Mutating a minibinder against 7,8-dihydroneopterin aldolase

The target is 7,8-dihydroneopterin aldolase from Cytophagales: MKHTIALEGLEFFAYHGFFEEEQKIGNKYGVDLFVDTNFDDAAQTDNLEGTINYMDLYEIVKEVMNVSSKLLEHLGQKIVDEIYKKWPKSALQVRVKIKKFNPPIGGICHASSISITH

The starting binder is: GNPFFNPEFKTEEEVEKLIEEIKERFKKHVDELIEKGYELPLGEISEQRIKVEEEMINDPNLPEDQKLFYKFNKLYLLALREFLEELRRRRAQQ

Predicted complex (target, then binder):
Amino acid sequence: MKHTIALEGLEFFAYHGFFEEEQKIGNKYGVDLFVDTNFDDAAQTDNLEGTINYMDLYEIVKEVMNVSSKLLEHLGQKIVDEIYKKWPKSALQVRVKIKKFNPPIGGICHASSISITH
Amino acid sequence: GNPFFNPEFKTEEEVEKLIEEIKERFKKHVDELIEKGYELPLGEISEQRIKVEEEMINDPNLPEDQKLFYKFNKLYLLALREFLEELRRRRAQQ
Repeated sequence: MKHTIALEGLEFFAYHGFFEEEQKIGNKYGVDLFVDTNFDDAAQTDNLEGTINYMDLYEIVKEVMNVSSKLLEHLGQKIVDEIYKKWPKSALQVRVKIKKFNPPIGGICHASSISITH
Repeated sequence: GNPFFNPEFKTEEEVEKLIEEIKERFKKHVDELIEKGYELPLGEISEQRIKVEEEMINDPNLPEDQKLFYKFNKLYLLALREFLEELRRRRAQQ
């Protein structure tokens, strides 16, 4: 049986960006994360053991977002890679969306974003 | 890494302290940006963007530590707006 574990609407203040000045100024970022997994053991035993849990997912996202990167795609790929590294059999599909608020594109824009599905 | 990544706050004093450090960083970067002649293509910081943070601060259903994060975001946006205005003033004087 497949189910999806999600962290929706995570918000971070961080120092990412392609422009050098962006990494000095900082910005607000949003992250949505969805992980498809098999949870047969947890469903049958009411036991957290053997499942992907919210706290571990949050810690992965937090650790990745805490290191400056130029590209949102790089941040997203790192999150995906760390999830598969930690749960190489249990993580069946990972979807991550990363938003940058008030992006430096010269006009009024609420957010720019990337989405990765693996 | 940068020590200001994803701050967690227990008190308003912690928010104010970090905002003061960010303002000092902005002040340092104004001089660098003017000297280098770079222009970061940031758009204007809209009043609606600031209002979104205010709505979260005033939400009676949010825990106080979460409200402090939104207070930080509001104060950050105000500090950023002042920084951008100062850059424009300095460049207009050239």

All structures and binding changes described here are computed predictions, not laboratory observations.

Binder Y76, in helix 3, rests against target F13 and I25 and hydrogen-bonds to the G26 backbone. How would Y76H change engagement with the target?

Result: Predicted engagement strengthens, making this candidate the running best. Histidine keeps both packing partners and bonds to the backbone of target I25 instead, while binder L80 also reaches I25. The smaller ring may fit more snugly.

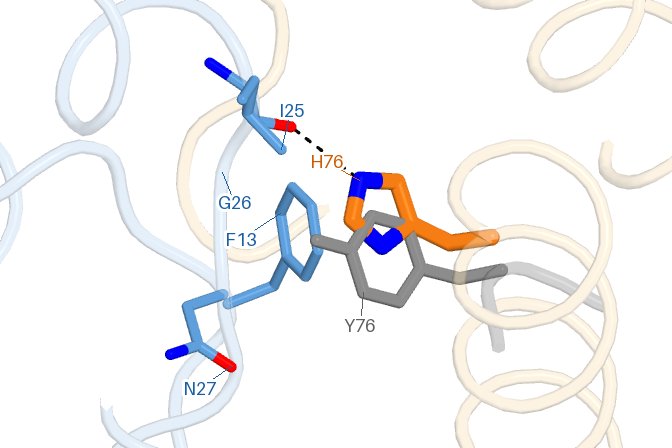
Y76H near target F13, I25 and G26, with the old side chain gray, the new one orange and target residues blue. Throughout, dashed lines are the polar contacts of just the one model drawn; a bond that most other predictions lack is treated as absent in the text.

Binder F5 lies along target A14, Y15 and N66 through S68, H29 touches target K24, and F69 meets target E11, F12 and K28. True or false: relative to the running best, F5A/H29R/F69Y would favor binding.

Result: False; it is predicted to disfavor binding. Alanine keeps only target Y15, and tyrosine only E11. Arginine pairs with target E21 but sits near positive K24. Lost packing or repulsion could contribute.

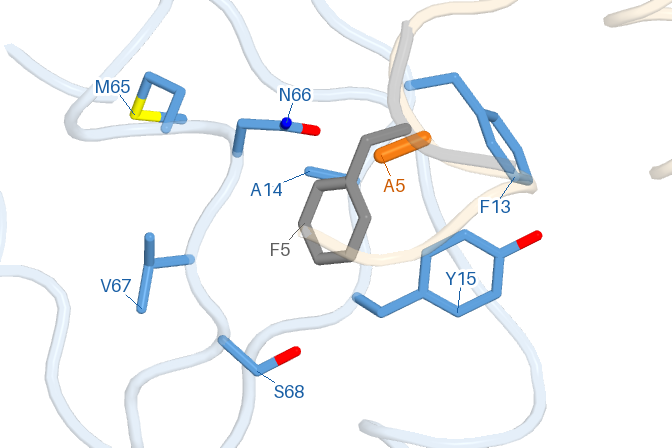
F5A near target A14, Y15 and N66.

Binder loop residue G43 grazes target P104 and G106, S46 has no stable partner, and H76 contacts target F13 and I25. Does G43L/S46T/H76Y leave the target bound more firmly?

Result: No, less firmly in the model. Leucine finds no lasting contact, threonine only brushes target N102, and tyrosine loses packing against target I25. This fits the earlier preference for histidine, though the loop mutations may also matter.

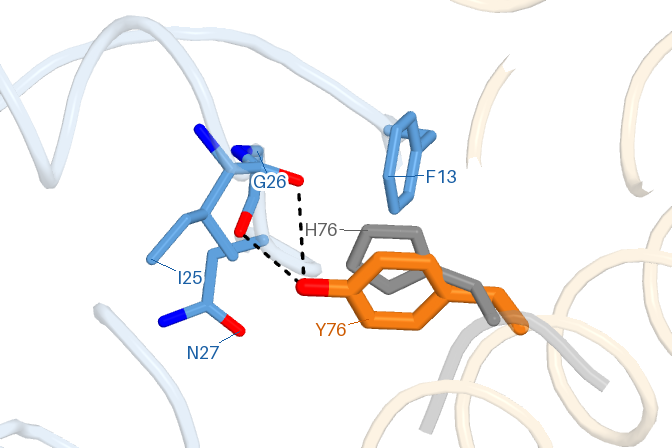
H76Y near target F13, I25 and G26.

Binder F5, in the opening loop, covers target A14, Y15 and N66 through S68. How would F5E change engagement?

Result: Predicted engagement is about unchanged, and F5 stays. Glutamate only skims target F13 and N66, but binder N6 gains a hydrogen bond to target N66, and binder E8 a salt bridge to target K62, perhaps compensating.

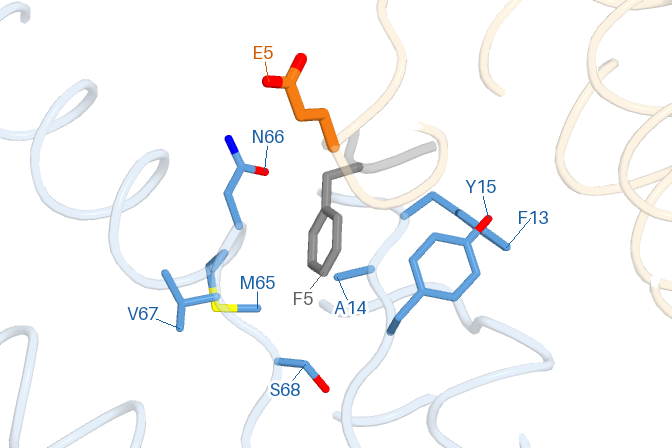
F5E near target F13, Y15 and N66.

Binder F5 covers that same patch, E53 in helix 2 pairs with target K28, and Y70 in helix 3 hydrogen-bonds to target E11. True or false: F5M/E53W/Y70N would favor binding.

Result: False; predicted binding is far worse. No reliable bound arrangement emerges. Disrupting the salt bridge and hydrogen bond is a plausible cause, but the mutations' effects cannot be separated.

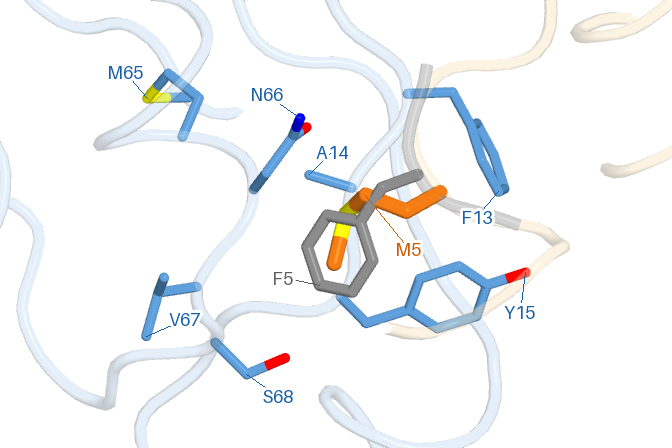
F5M near target A14, Y15 and N66.

Binder F5 spreads its ring between target Y15 and N66. Would F5G hold the target more firmly than the running best does?

Result: No, the predicted hold is weaker. Glycine hardly reaches target N66, and binder N2 and F4 lose their packing against target Y15. Since glutamate is tolerated, added loop flexibility is a likelier cause than the missing ring.

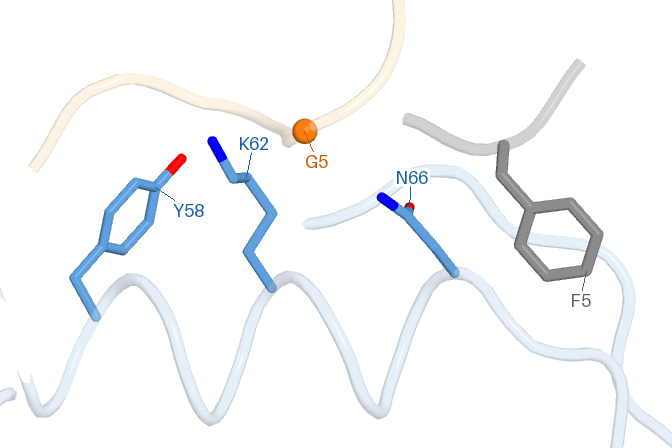
F5G near target Y58, K62 and N66, with the old binder overlaid on the new pose.

Binder H76 sits against target F13 and I25 and bonds to the I25 backbone. How would H76T change engagement?

Result: It weakens modelled engagement. Threonine retains target F13 but loses both interactions with I25, probably because it is too short to span the site.

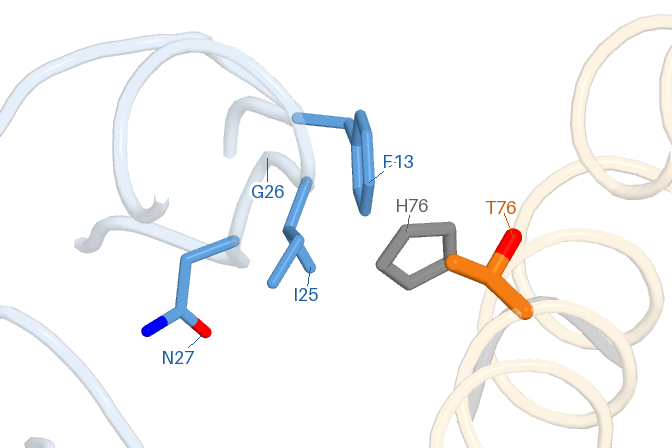
H76T near target F13 and I25.

Binder L42, in the loop after helix 1, only brushes target P104. True or false: L42Y would favor binding.

Result: True in the prediction, and L42Y is carried forward. Tyrosine reaches target I25, P103 and P104. Binder E44 gains contact with target I108, although binder F83 leaves target I25. The larger ring seems to fill a nonpolar space that leucine cannot.

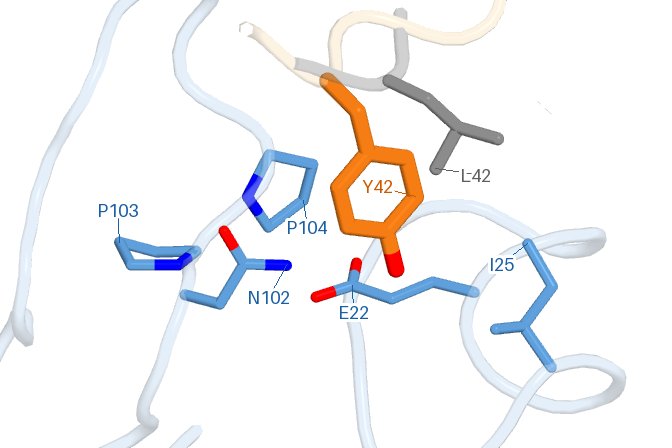
L42Y near target I25, P103 and P104.

Binder Y70 both leans on and hydrogen-bonds to target E11. Does Y70W leave the target bound more firmly?

Result: No, less firmly, as computed. Tryptophan still touches E11 but makes no hydrogen bond, and binder R49 loses target F101 and H110. Tyrosine's hydroxyl is probably better placed for the carboxylate.

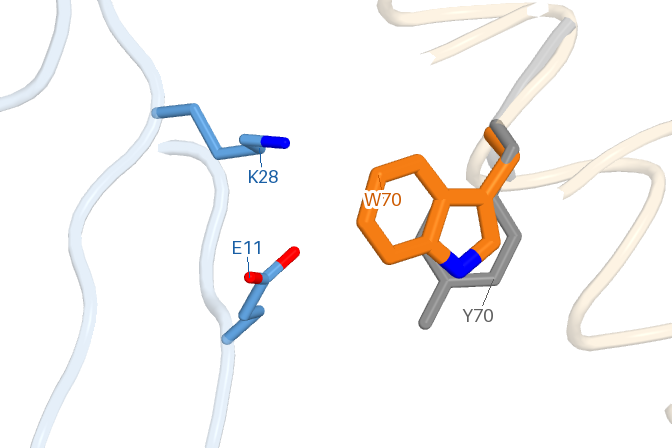
Y70W near target E11 and K28.

Binder F72, in helix 3, lies against target F13. How would F72S change engagement?

Result: Predicted engagement weakens sharply, and the binder can no longer be placed with confidence. Small, polar serine presumably cannot replace an aromatic contact that anchors the helix.

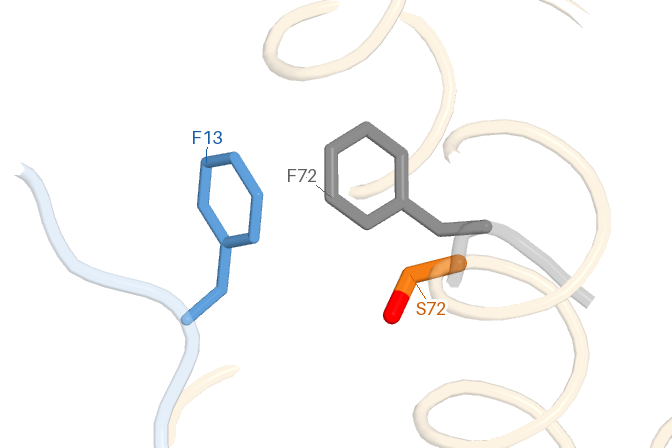
F72S near target F13.

Binder F5 now contacts target A14, Y15 and M65 through S68. True or false: F5V would favor binding.

Result: False; predicted binding is essentially unaffected, and the running best stands. Valine keeps only target A14 and N66. Binder E32 pairs with target K24 and binder F83 regains target I25, which may offset the loss.

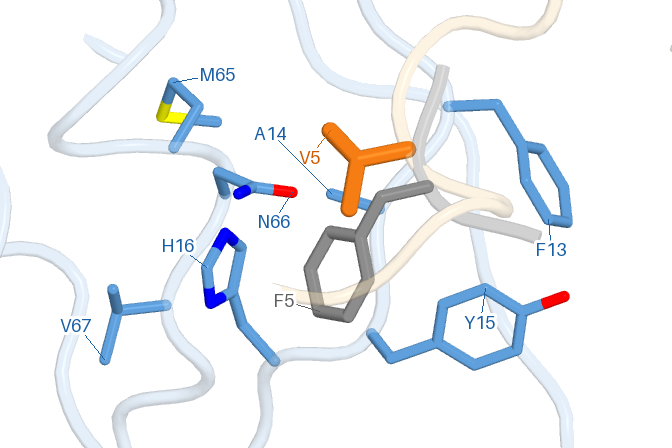
F5V near target A14, Y15 and N66.

Binder F69, in helix 3, rests on target E11 and F12. Would F69E hold the target more firmly?

Result: No, the predicted hold is much weaker. Glutamate forms a salt bridge with target K28 but lies near negative E11. The binder shifts, and its N6 loses a backbone hydrogen bond with target F13. Repulsion and lost packing likely outweigh the new pairing.

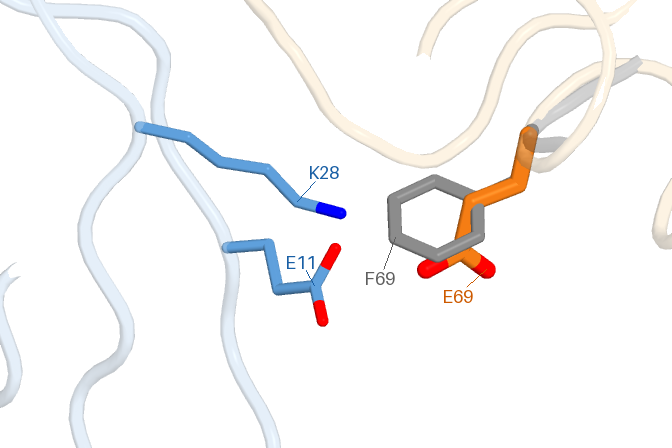
F69E near target E11 and K28, with the old binder overlaid on the new pose.

Binder Y42 touches target I25, P103 and P104. How would Y42F change engagement?

Result: Computed engagement stays much the same, and tyrosine is retained. Phenylalanine still meets target I25 and P104, suggesting that the ring matters more than the hydroxyl.

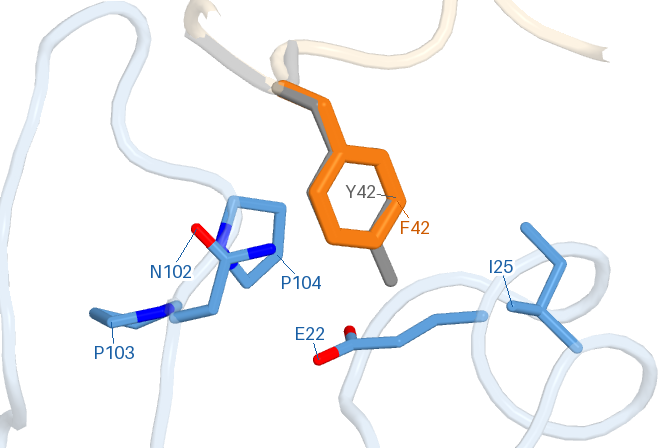
Y42F near target I25, P103 and P104.

Binder F5 still lies across target A14, Y15 and M65 through S68. True or false: F5K would favor binding.

Result: True, as modelled, and this candidate becomes the running best. Lysine only grazes target Y15, but binder N2 gains hydrogen bonds to target S68 and the Y15 and Q23 backbones. Binder N6 loses its packing with target F12 and backbone pairing with F13. The loop may settle more favorably, though the contacts do not explain why lysine prompts this.

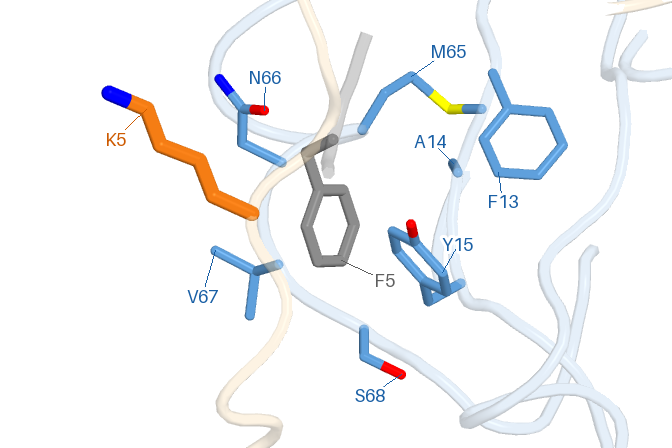
F5K near target Y15, N66 and S68.

Binder F4 touches target Y15 and K24, H29 in helix 1 touches target E21 and K24, and V52 in helix 2 has no lasting partner. Does F4Y/H29L/V52E leave the target bound more firmly?

Result: Yes, more firmly by prediction, and all three are carried forward. Tyrosine and leucine keep their predecessors' partners, while glutamate touches and hydrogen-bonds to target H110. Binder K36 also gains a salt bridge with target E21. These polar contacts may help, but no single mutation can be credited.

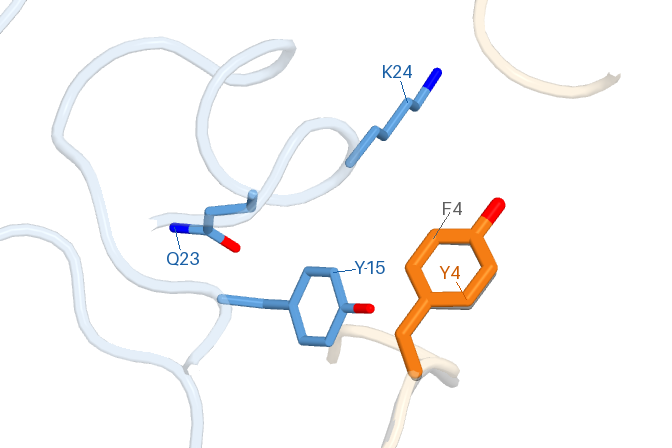
F4Y near target Y15, Q23 and K24.

Binder R49, in helix 2, lies against target F101 and H110, close to positive K28. How would R49F change engagement?

Result: Predicted engagement is roughly unchanged, so arginine stays. Phenylalanine meets target N102 and H110, but binder E52 loses H110 and binder N73 loses target K28. These losses may cancel any relief from repulsion.

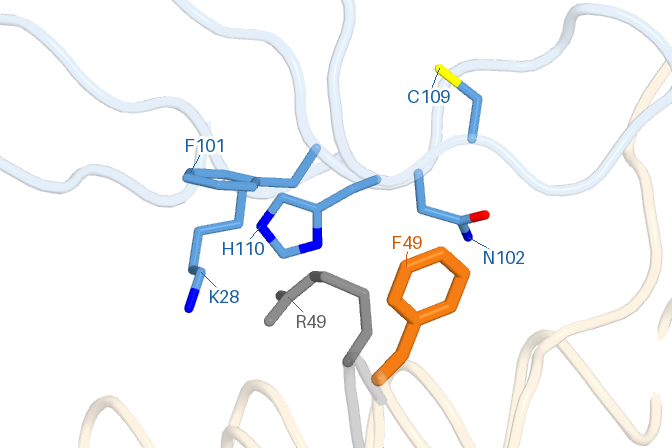
R49F near target K28, F101, N102 and H110.

Binder loop residue Y38 rests against target E21. True or false: Y38K would favor binding.

Result: False; expected binding is about the same, and tyrosine stays. Lysine forms a salt bridge with target E21 while binder K36 loses its own, so one pairing apparently just replaces another.

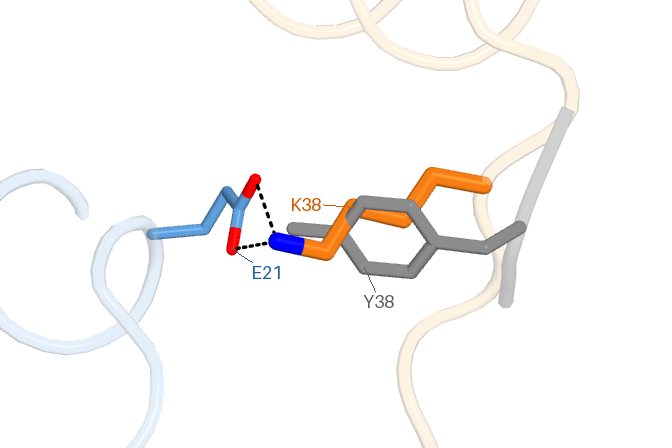
Y38K near target E21.

Binder K5 skims target Y15, K36 pairs with target E21, and Y70 hydrogen-bonds to target E11. Would K5L/K36L/Y70F hold the target more firmly?

Result: No, less firmly in the model. Binder L5 reaches target N66, L36 has no stable contact, and F70 only brushes target E11 and K28. The missing salt bridge and hydrogen bond may both count, as may changes in the opening loop.

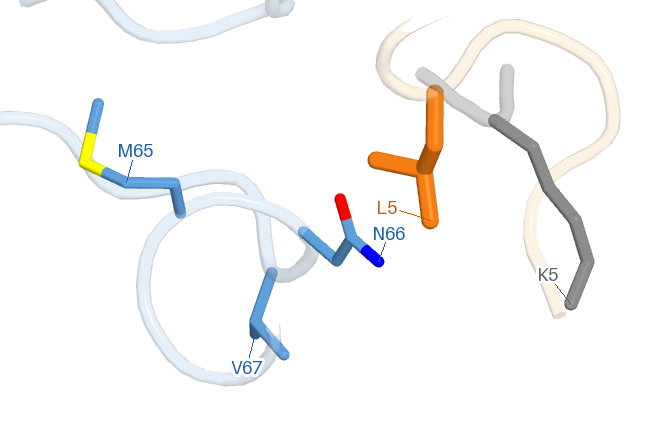
K5L near target M65, N66 and V67.

Binder N2 hydrogen-bonds to target Q23 and S68, E8 pairs with target K62, and F26 in helix 1 touches target I25. How would N2P/E8N/F26R change engagement?

Result: It weakens predicted engagement. Neither proline nor the new asparagine keeps a lasting contact. Arginine trades packing for a hydrogen bond to the backbone of target I25, and binder Y4 and R25 lose target K24. Any of these losses could contribute.

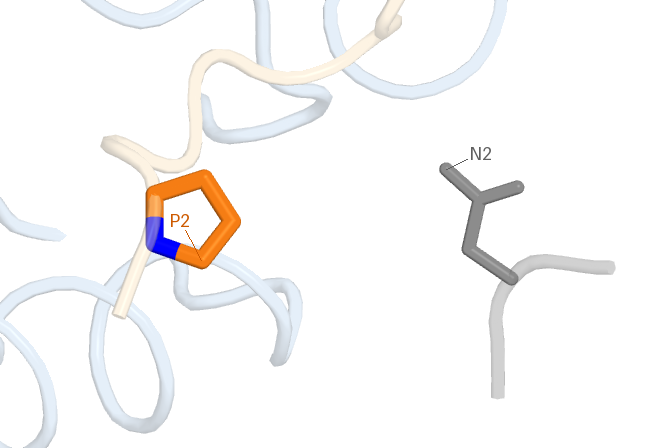
N2P with the old binder overlaid on the new pose and no target residue close enough to draw.

The best design overall carries F4Y/F5K/H29L/L42Y/V52E/Y76H. It is predicted to bind far better than the start, and its interface is modelled with confidence.

Its sequence is: GNPYKNPEFKTEEEVEKLIEEIKERFKKLVDELIEKGYELPYGEISEQRIKEEEEMINDPNLPEDQKLFYKFNKLHLLALREFLEELRRRRAQQ

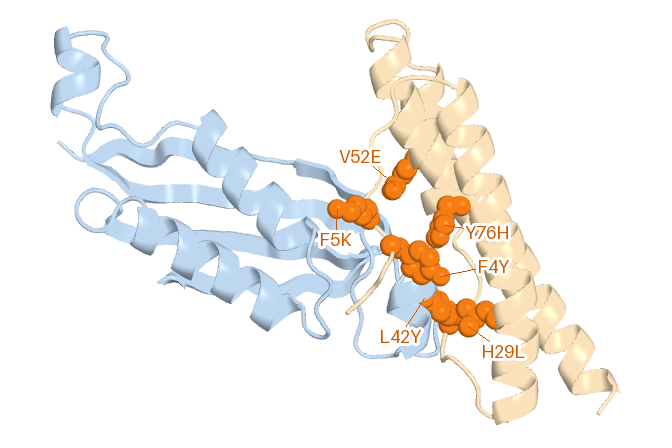
The final complex, with the target pale blue, the binder pale orange and side chains that differ from the start as orange spheres.

The predictions favor an aromatic face on binder helix 3, with F69 and F72 against the target strand from E11 to F13. Beside them, they favor tyrosine at 70 to hydrogen-bond to target E11, and histidine at 76 to span target F13 and I25. An aromatic ring at binder 42 suits target I25 and P104, next to the backbone bonds from binder P41 to target I105 and G106.

Around this core, the favored design pairs binder E8, E32, K36 and E53 with target K62, K24, E21 and K28, respectively, and bonds binder E52 to target H110, though none of these positions is tested alone. Binder position 5 needs no ring: lysine does best, apparently through its neighbors' hydrogen bonds, and glutamate and valine are tolerated.

The predictions argue most strongly against serine at binder 72 and glutamate at 69. They also disfavor glycine at 5, tryptophan at 70 and threonine or tyrosine at 76, and they show little to gain from a new contact that merely displaces an existing one.